Q: What is the starting design, and how does it sit on its target?

A: It is a nanobody against a HIT family protein from Minwuia.

Target: MAAGFRIDPRLADMSLAVGDWPLCHVRLVDDGRWPWLLLIPRREGAVELFDLSQADRAALIEEAAEAARAVRELIGADKTNVATLGNQVPQMHVHVIGRLKGDAAWPGPIWGAGEPEPMEPEAAHELVERLRDMVDIRFTF

Starting nanobody: EVQLVESGGGVVQPGGSLRLSCVASRIIVRLSVVAWYRQTPGNQRDWLATITIVGGTLYADSVKGRFTVSRDNAKNTVYLQMNSLRPEDTALYYCRDKSGDYWGQGTLVTVSS

Predicted complex (target, then binder):
Amino acid sequence: MAAGFRIDPRLADMSLAVGDWPLCHVRLVDDGRWPWLLLIPRREGAVELFDLSQADRAALIEEAAEAARAVRELIGADKTNVATLGNQVPQMHVHVIGRLKGDAAWPGPIWGAGEPEPMEPEAAHELVERLRDMVDIRFTF
Amino acid sequence: EVQLVESGGGVVQPGGSLRLSCVASRIIVRLSVVAWYRQTPGNQRDWLATITIVGGTLYADSVKGRFTVSRDNAKNTVYLQMNSLRPEDTALYYCRDKSGDYWGQGTLVTVSS
């Protein structure tokens, strides 16, 4: 399974690279309202969950669970949200979001809630470094 | 050991103002999610306000417009400015580092009717 995997520009343009886990390329969405990760399985042509093998689906949920733990620990989140919603960007990606009571969309989902609040570059870099340091799954870069 | 020390509580008349301080040691407030809570006897601690790592502020509906959370990174301190105080604001006020789950000892605010 050589090259051919590419990140959809719409996902890349809204986020900063965190790194690669065994299955997923991991990105941090540039929105300071909440820690919002995108997990993108590195499988060419994957659009829906059923396009992934059973082994890859199992790996995806484990990586999503670790991402959820990381965002929970990062901010002391009151809840985590894990979802896929590919209506605008078909490339398979899983959202993992840390939620605090009182955040901009609480208690609703983040989709459709106001406008993103881009982070200062130094703050975003610092969050990426902290995310890299707090997960058990090894990143490659 | 992490310490959070609240101060600035006291007795104030209705309509008055107080500023609470939460001075941190062994953690860096710029890198933490810090929240304020209050507690009346026999009740659970109620969340009031949060300042996020990126400096965003979140408020409970009961205090929105009257309370303001802020921080001074140089002093490693988080503040709660409380304006237009009411008798129902009488409580023990705590700060909390949510990321590490550390609590202060509390500072008492009494709003006399």

All structures and effects on binding here are computed, not measured. Numbering is sequential along each chain, with no antibody scheme.

In the binder's CDR1, Arg30 forms a salt bridge with target Glu126, Leu31 has a backbone hydrogen bond to Arg130, and Val33 rests on Ile75. In CDR2, Ile53 meets target Leu127, Val54 meets Gly32 and Met119, and Leu58 lies along a loop at Leu100, Gly102 and Asp103. Framework Trp47 touches that loop at Lys101 and Gly102. In CDR3, Lys98 pairs with target Asp78, and Ser99 hydrogen-bonds to the backbone of Leu74.

Q: Is V54I/K98R a favourable change for binding?

A: No, it is predicted to be unfavourable. The parent's Lys98 lies across target Gly76 and Leu100 while pairing with Asp78. Arginine keeps the charge but has a broader tip, and isoleucine enlarges Val54. Either might fit poorly, but the variant has no reliable pose to show which.

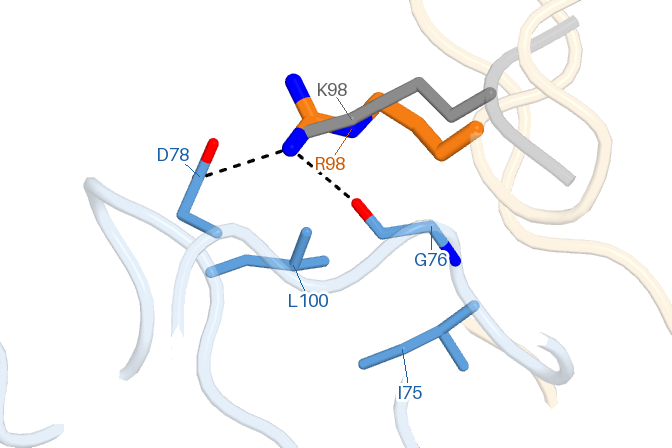
K98R near target Ile75, Gly76, Asp78 and Leu100, with the old side chain gray, the new one orange and the target's residues blue. In every panel, a dashed line is a polar contact in that particular model; a bond that most other predictions lack is treated as absent in the text.

Q: Is V54I/K98L predicted to bind more strongly?

A: No, it appears to bind much more weakly. Leucine cannot form the salt bridge to target Asp78. This variant differs from the last only at position 98, so the larger loss suggests that positive charge helps there, though its placement is also uncertain.

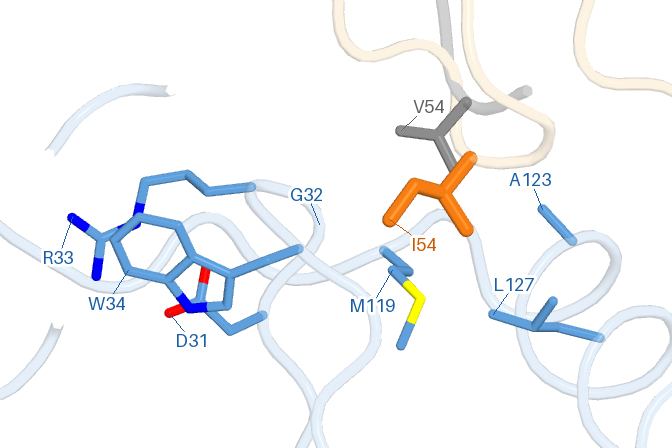
V54I near target Gly32, Met119 and Leu127.

Q: Does R30I/L31Q strengthen or weaken the complex?

A: It weakens the modelled complex greatly. Isoleucine gives up Arg30's salt bridge to target Glu126, a plausible cost. Glutamine could in principle keep the backbone bond to Arg130, but no dependable pose emerges to confirm that.

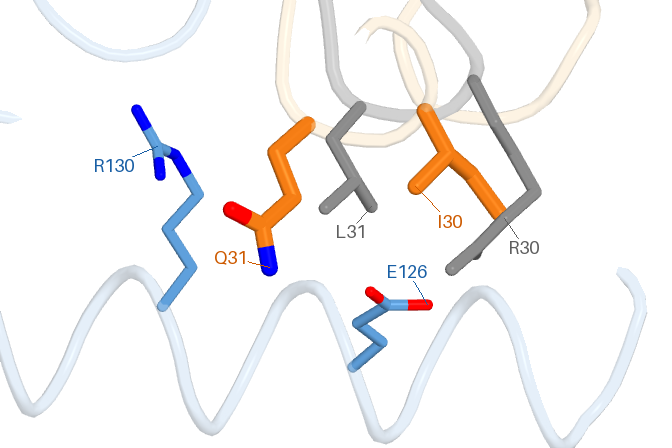
R30I/L31Q near target Glu126 and Arg130.

Q: Is V54F/K98H deleterious to binding?

A: Yes, severely so in the prediction. Phenylalanine may crowd the spot Val54 occupies against target Gly32 and Met119, while histidine, shorter than lysine and mostly neutral, is a poor partner for Asp78. The new contacts are unresolved.

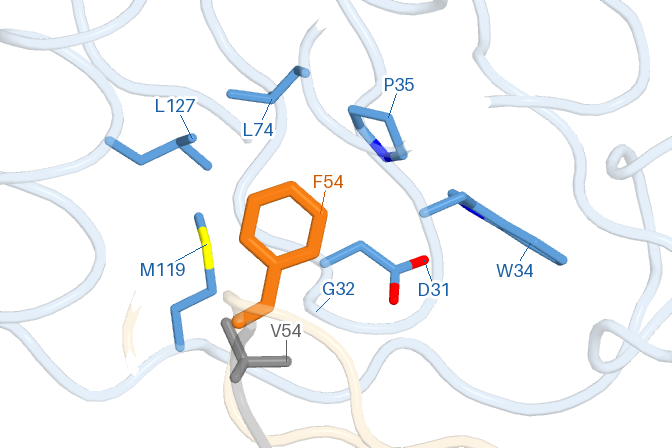
V54F near target Gly32, Trp34, Met119 and Leu127.

Q: Is S32A/L58N a favourable change?

A: No, it is computed to be unfavourable. The binder's Ser32 has no consistent target contact, whereas Leu58 lies against Leu100, Gly102 and Asp103. Polar asparagine may cover that loop less well, although the pose is uncertain and losing the serine hydroxyl could also matter.

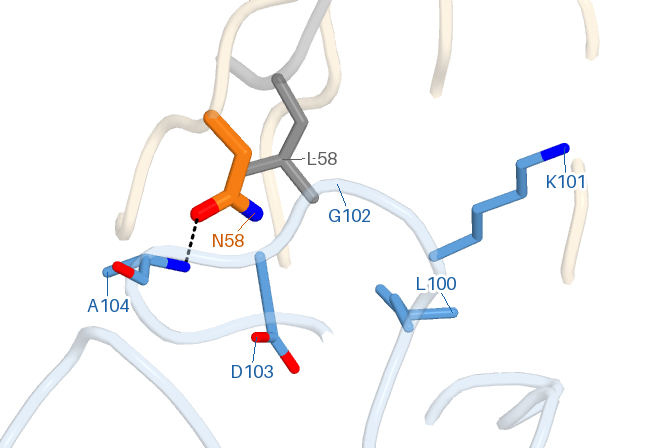
L58N beside the target loop from Leu100 to Ala104.

Q: Is T50M/K98S predicted to bind more strongly?

A: No, it appears far weaker, with no trustworthy pose. The binder's Thr50 only grazes target Leu100. Methionine offers more nonpolar surface there, but serine probably forfeits both Lys98's packing and its salt bridge.

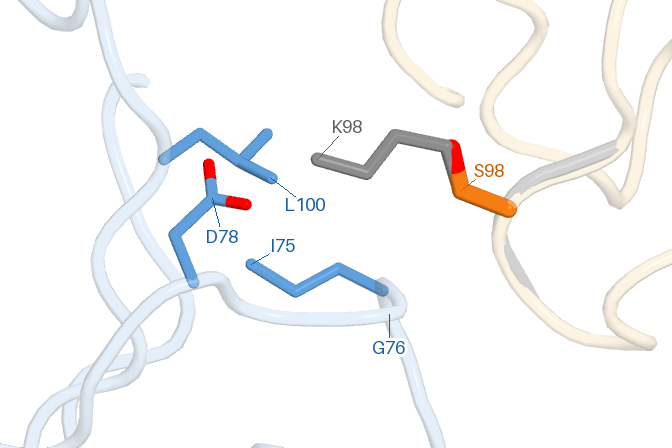
K98S, overlaid on the parent's pose, near target Gly76, Asp78 and Leu100.

Q: Does L58T/K98S strengthen or weaken the complex?

A: It weakens it sharply, by prediction. Both original side chains touch target Leu100, and both replacements are shorter and polar. That patch is probably left poorly covered and Asp78 unpaired, though the variant cannot be placed reliably.

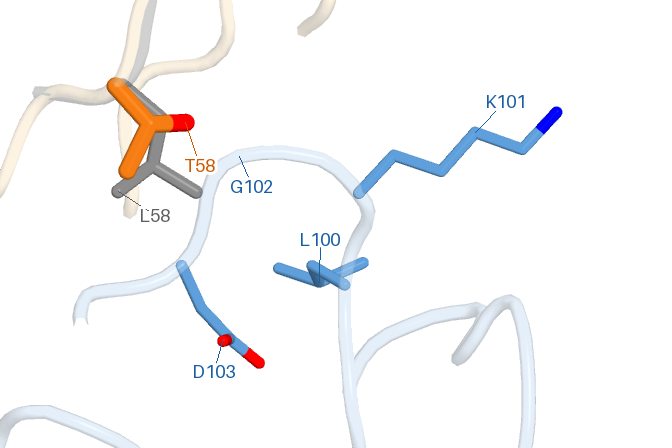
L58T, overlaid on the parent's pose, near target Leu100, Gly102 and Asp103.

Q: Is L31S/S99Q deleterious to binding?

A: No, it is predicted to be highly advantageous, and it becomes the parent. Ser31 retains the backbone bond to target Arg130, which evidently needs no leucine. Gln99 keeps the hydrogen bond to the Leu74 backbone and, being longer than serine, also rests on Ile75. The binder's Ile53 gains contact with Ile75 too. Fuller coverage of this hydrophobic helix residue may explain the gain, but neither mutation is tested alone.

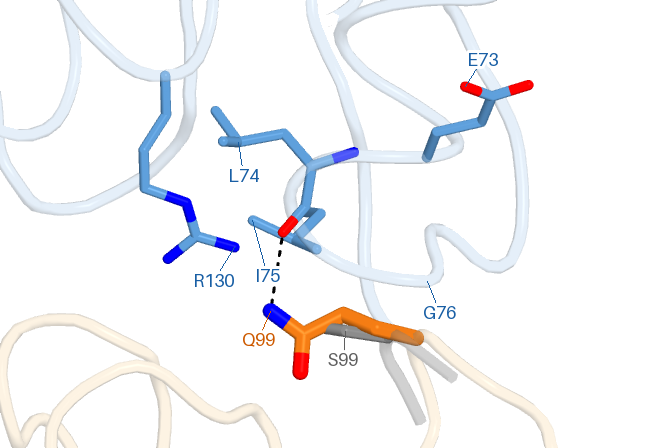
S99Q near target Leu74, Ile75 and Gly76.

Q: On this new parent, is I53V/L58E a favourable change?

A: No, it is predicted to be very unfavourable. Ile53 now touches target Leu74, Ile75 and Leu127, and valine has less reach. Glutamate brings negative charge near Asp103, which may repel it. No firm pose supports either explanation.

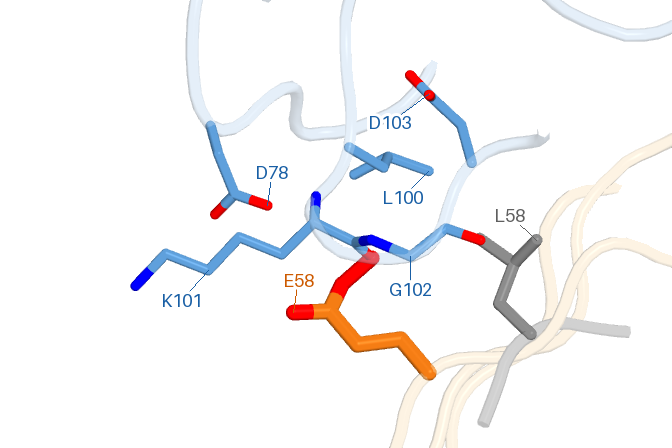
L58E near target Leu100, Lys101 and Asp103.

Q: Is L58I/K98V predicted to bind more strongly?

A: No, it appears to bind much more weakly, and its position is unclear. Valine cannot pair with target Asp78. Isoleucine stays hydrophobic, but branches closer to the backbone than leucine and may sit differently on the Leu100 loop.

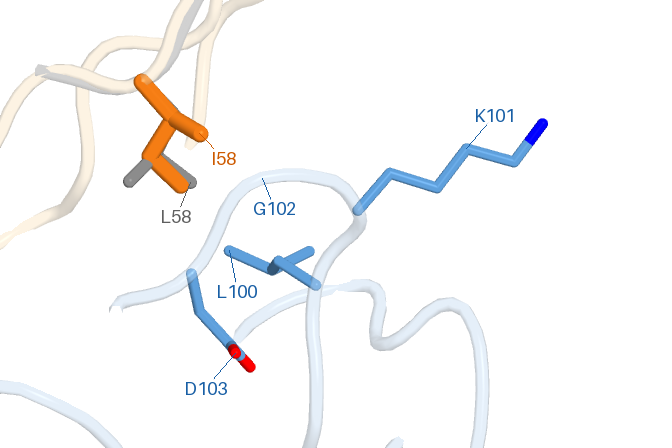
L58I, overlaid on the parent's pose, near target Leu100, Gly102 and Asp103.

Q: Does S31W/Q99I strengthen or weaken the complex?

A: It weakens the predicted complex greatly, leaving no convincing pose. Tryptophan adds considerable bulk where Ser31 bonds to target Arg130. Isoleucine might suit Ile75, but its side chain cannot hydrogen-bond to the Leu74 backbone as glutamine's can.

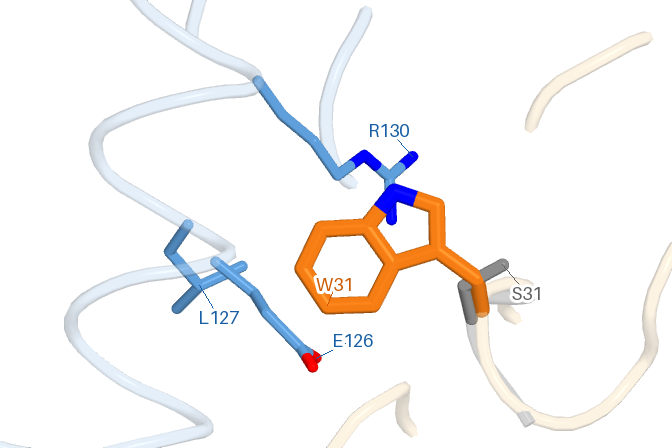
S31W, overlaid on the parent's pose, near target Glu126, Leu127 and Arg130.

Q: Is R30N/Q99F deleterious to binding?

A: Yes, strongly so in the model. In this parent Arg30 only brushes target Glu126, so suspicion falls more on phenylalanine, which replaces Gln99's hydrogen-bonding amide with a bulky ring near Leu74. With two mutations and an uncertain pose, that remains an inference.

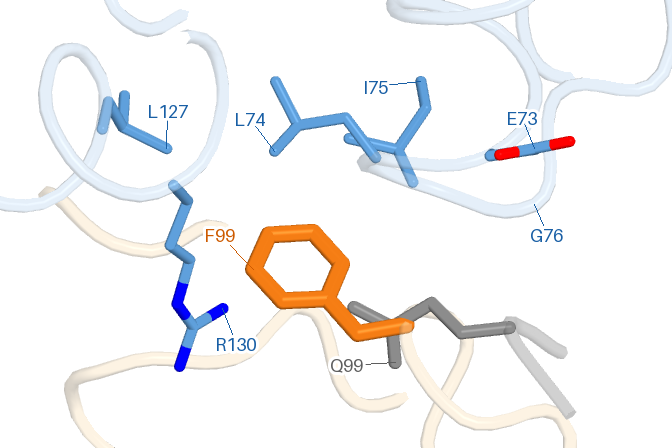
Q99F near target Leu74, Ile75 and Arg130.

Q: Is T52P/I53Q a favourable change?

A: Yes, it is predicted to be favourable, and both mutations join the parent. Gln53 exchanges isoleucine's packing on target Leu74, Ile75 and Leu127 for a hydrogen bond to the Leu74 backbone, which Gln99 also engages. Pro52, like the threonine before it, hardly touches Leu100, but might stiffen CDR2. The new bond, the loop's shape or both could be responsible.

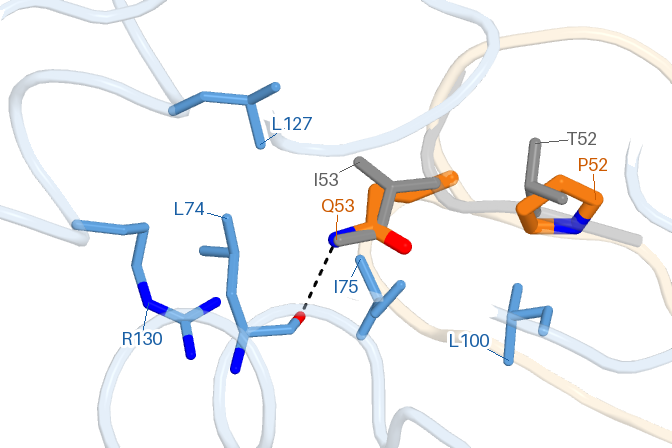
T52P/I53Q near target Leu74, Ile75, Leu100 and Leu127.

Q: Is Q53N/K98L predicted to bind more strongly than that parent?

A: No, it appears far weaker. Asparagine keeps the amide but is one carbon shorter, so it may not reach the target's Leu74 backbone. Leucine again removes the charge facing Asp78, which could suffice to explain the loss. No reliable pose separates the two.

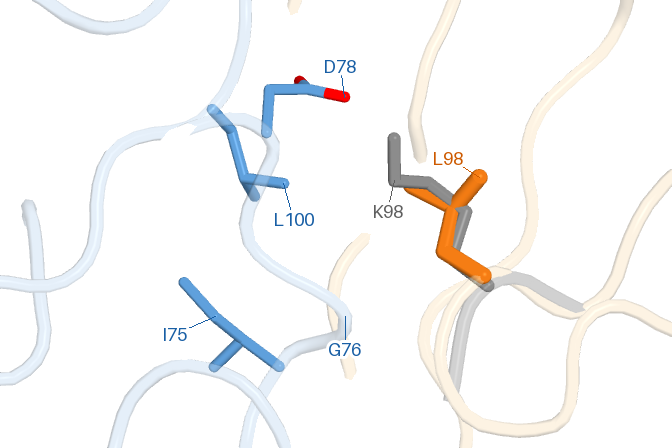
K98L, overlaid on the parent's pose, near target Gly76, Asp78 and Leu100.

Q: Does L58F/K98Y strengthen or weaken the complex?

A: It weakens it greatly in the prediction. Two aromatic rings replace flexible side chains that both touch target Leu100, perhaps crowding it, and tyrosine offers Asp78 no positive charge. Where the rings would settle is uncertain.

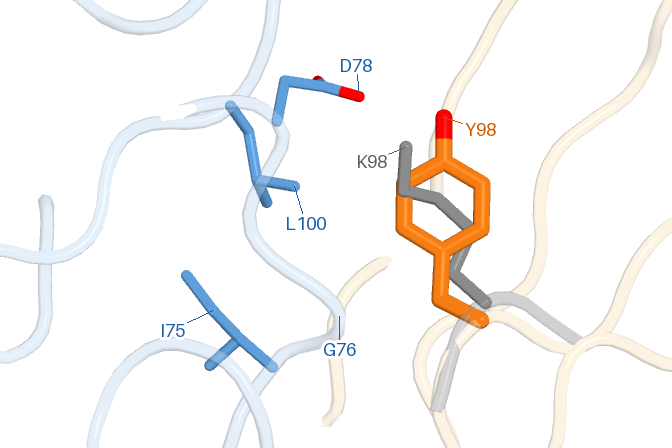
K98Y, overlaid on the parent's pose, near target Gly76, Asp78 and Leu100.

Q: Is V54I/L58F deleterious to binding?

A: Yes, it is predicted to be highly deleterious, even with Lys98 intact. The parent's Val54 sits against target Gly32, Met119 and Leu127, and Leu58 against the Leu100 loop. Both mutations add bulk, so at least one site may lack room, though no dependable pose shows a clash.

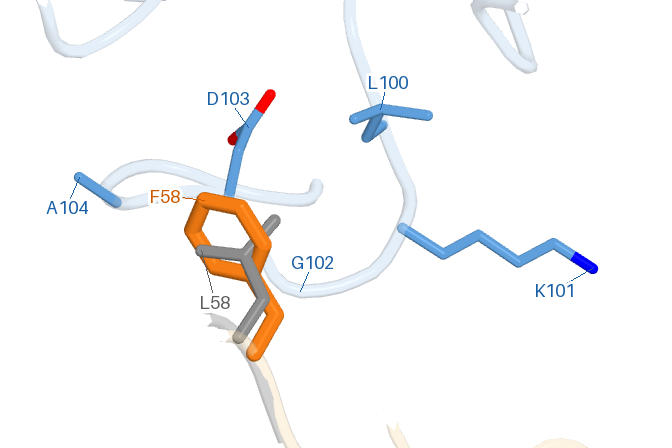
L58F beside the target loop from Leu100 to Ala104.

Q: Which design comes out best overall?

A: The one carrying L31S/T52P/I53Q/S99Q. It is predicted to bind far better than the start, with moderate confidence in its interface.

Final nanobody: EVQLVESGGGVVQPGGSLRLSCVASRIIVRSSVVAWYRQTPGNQRDWLATIPQVGGTLYADSVKGRFTVSRDNAKNTVYLQMNSLRPEDTALYYCRDKQGDYWGQGTLVTVSS

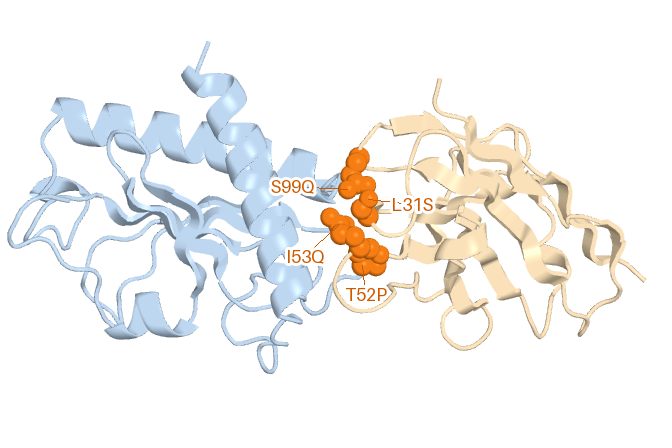
The final complex, with the target pale blue, the binder pale orange and the side chains that differ from the start as orange spheres.

Q: What does this target want from a binder?

A: The predictions favour glutamines at binder positions 53 and 99, long and polar enough to hydrogen-bond to the target's Leu74 backbone, with Gln99 and Val33 covering Ile75. They favour lysine at 98, whose chain lies on Gly76 and Leu100 while its charge meets Asp78. Compact Val54 suits the patch at Gly32, Met119 and Leu127, while Leu58 and Trp47 cover the loop from Leu100 to Asp103. Arg30 pairs with Glu126 in the final model, and Ser31 and Pro52 accompany the gains without being individually established.

The predictions disfavour replacing Lys98, even with arginine, enlarging Val54, exchanging Leu58 for polar, charged, aromatic or differently branched residues, and putting purely hydrophobic side chains at 99. Every variant carries two mutations, so these preferences for single positions are inferred.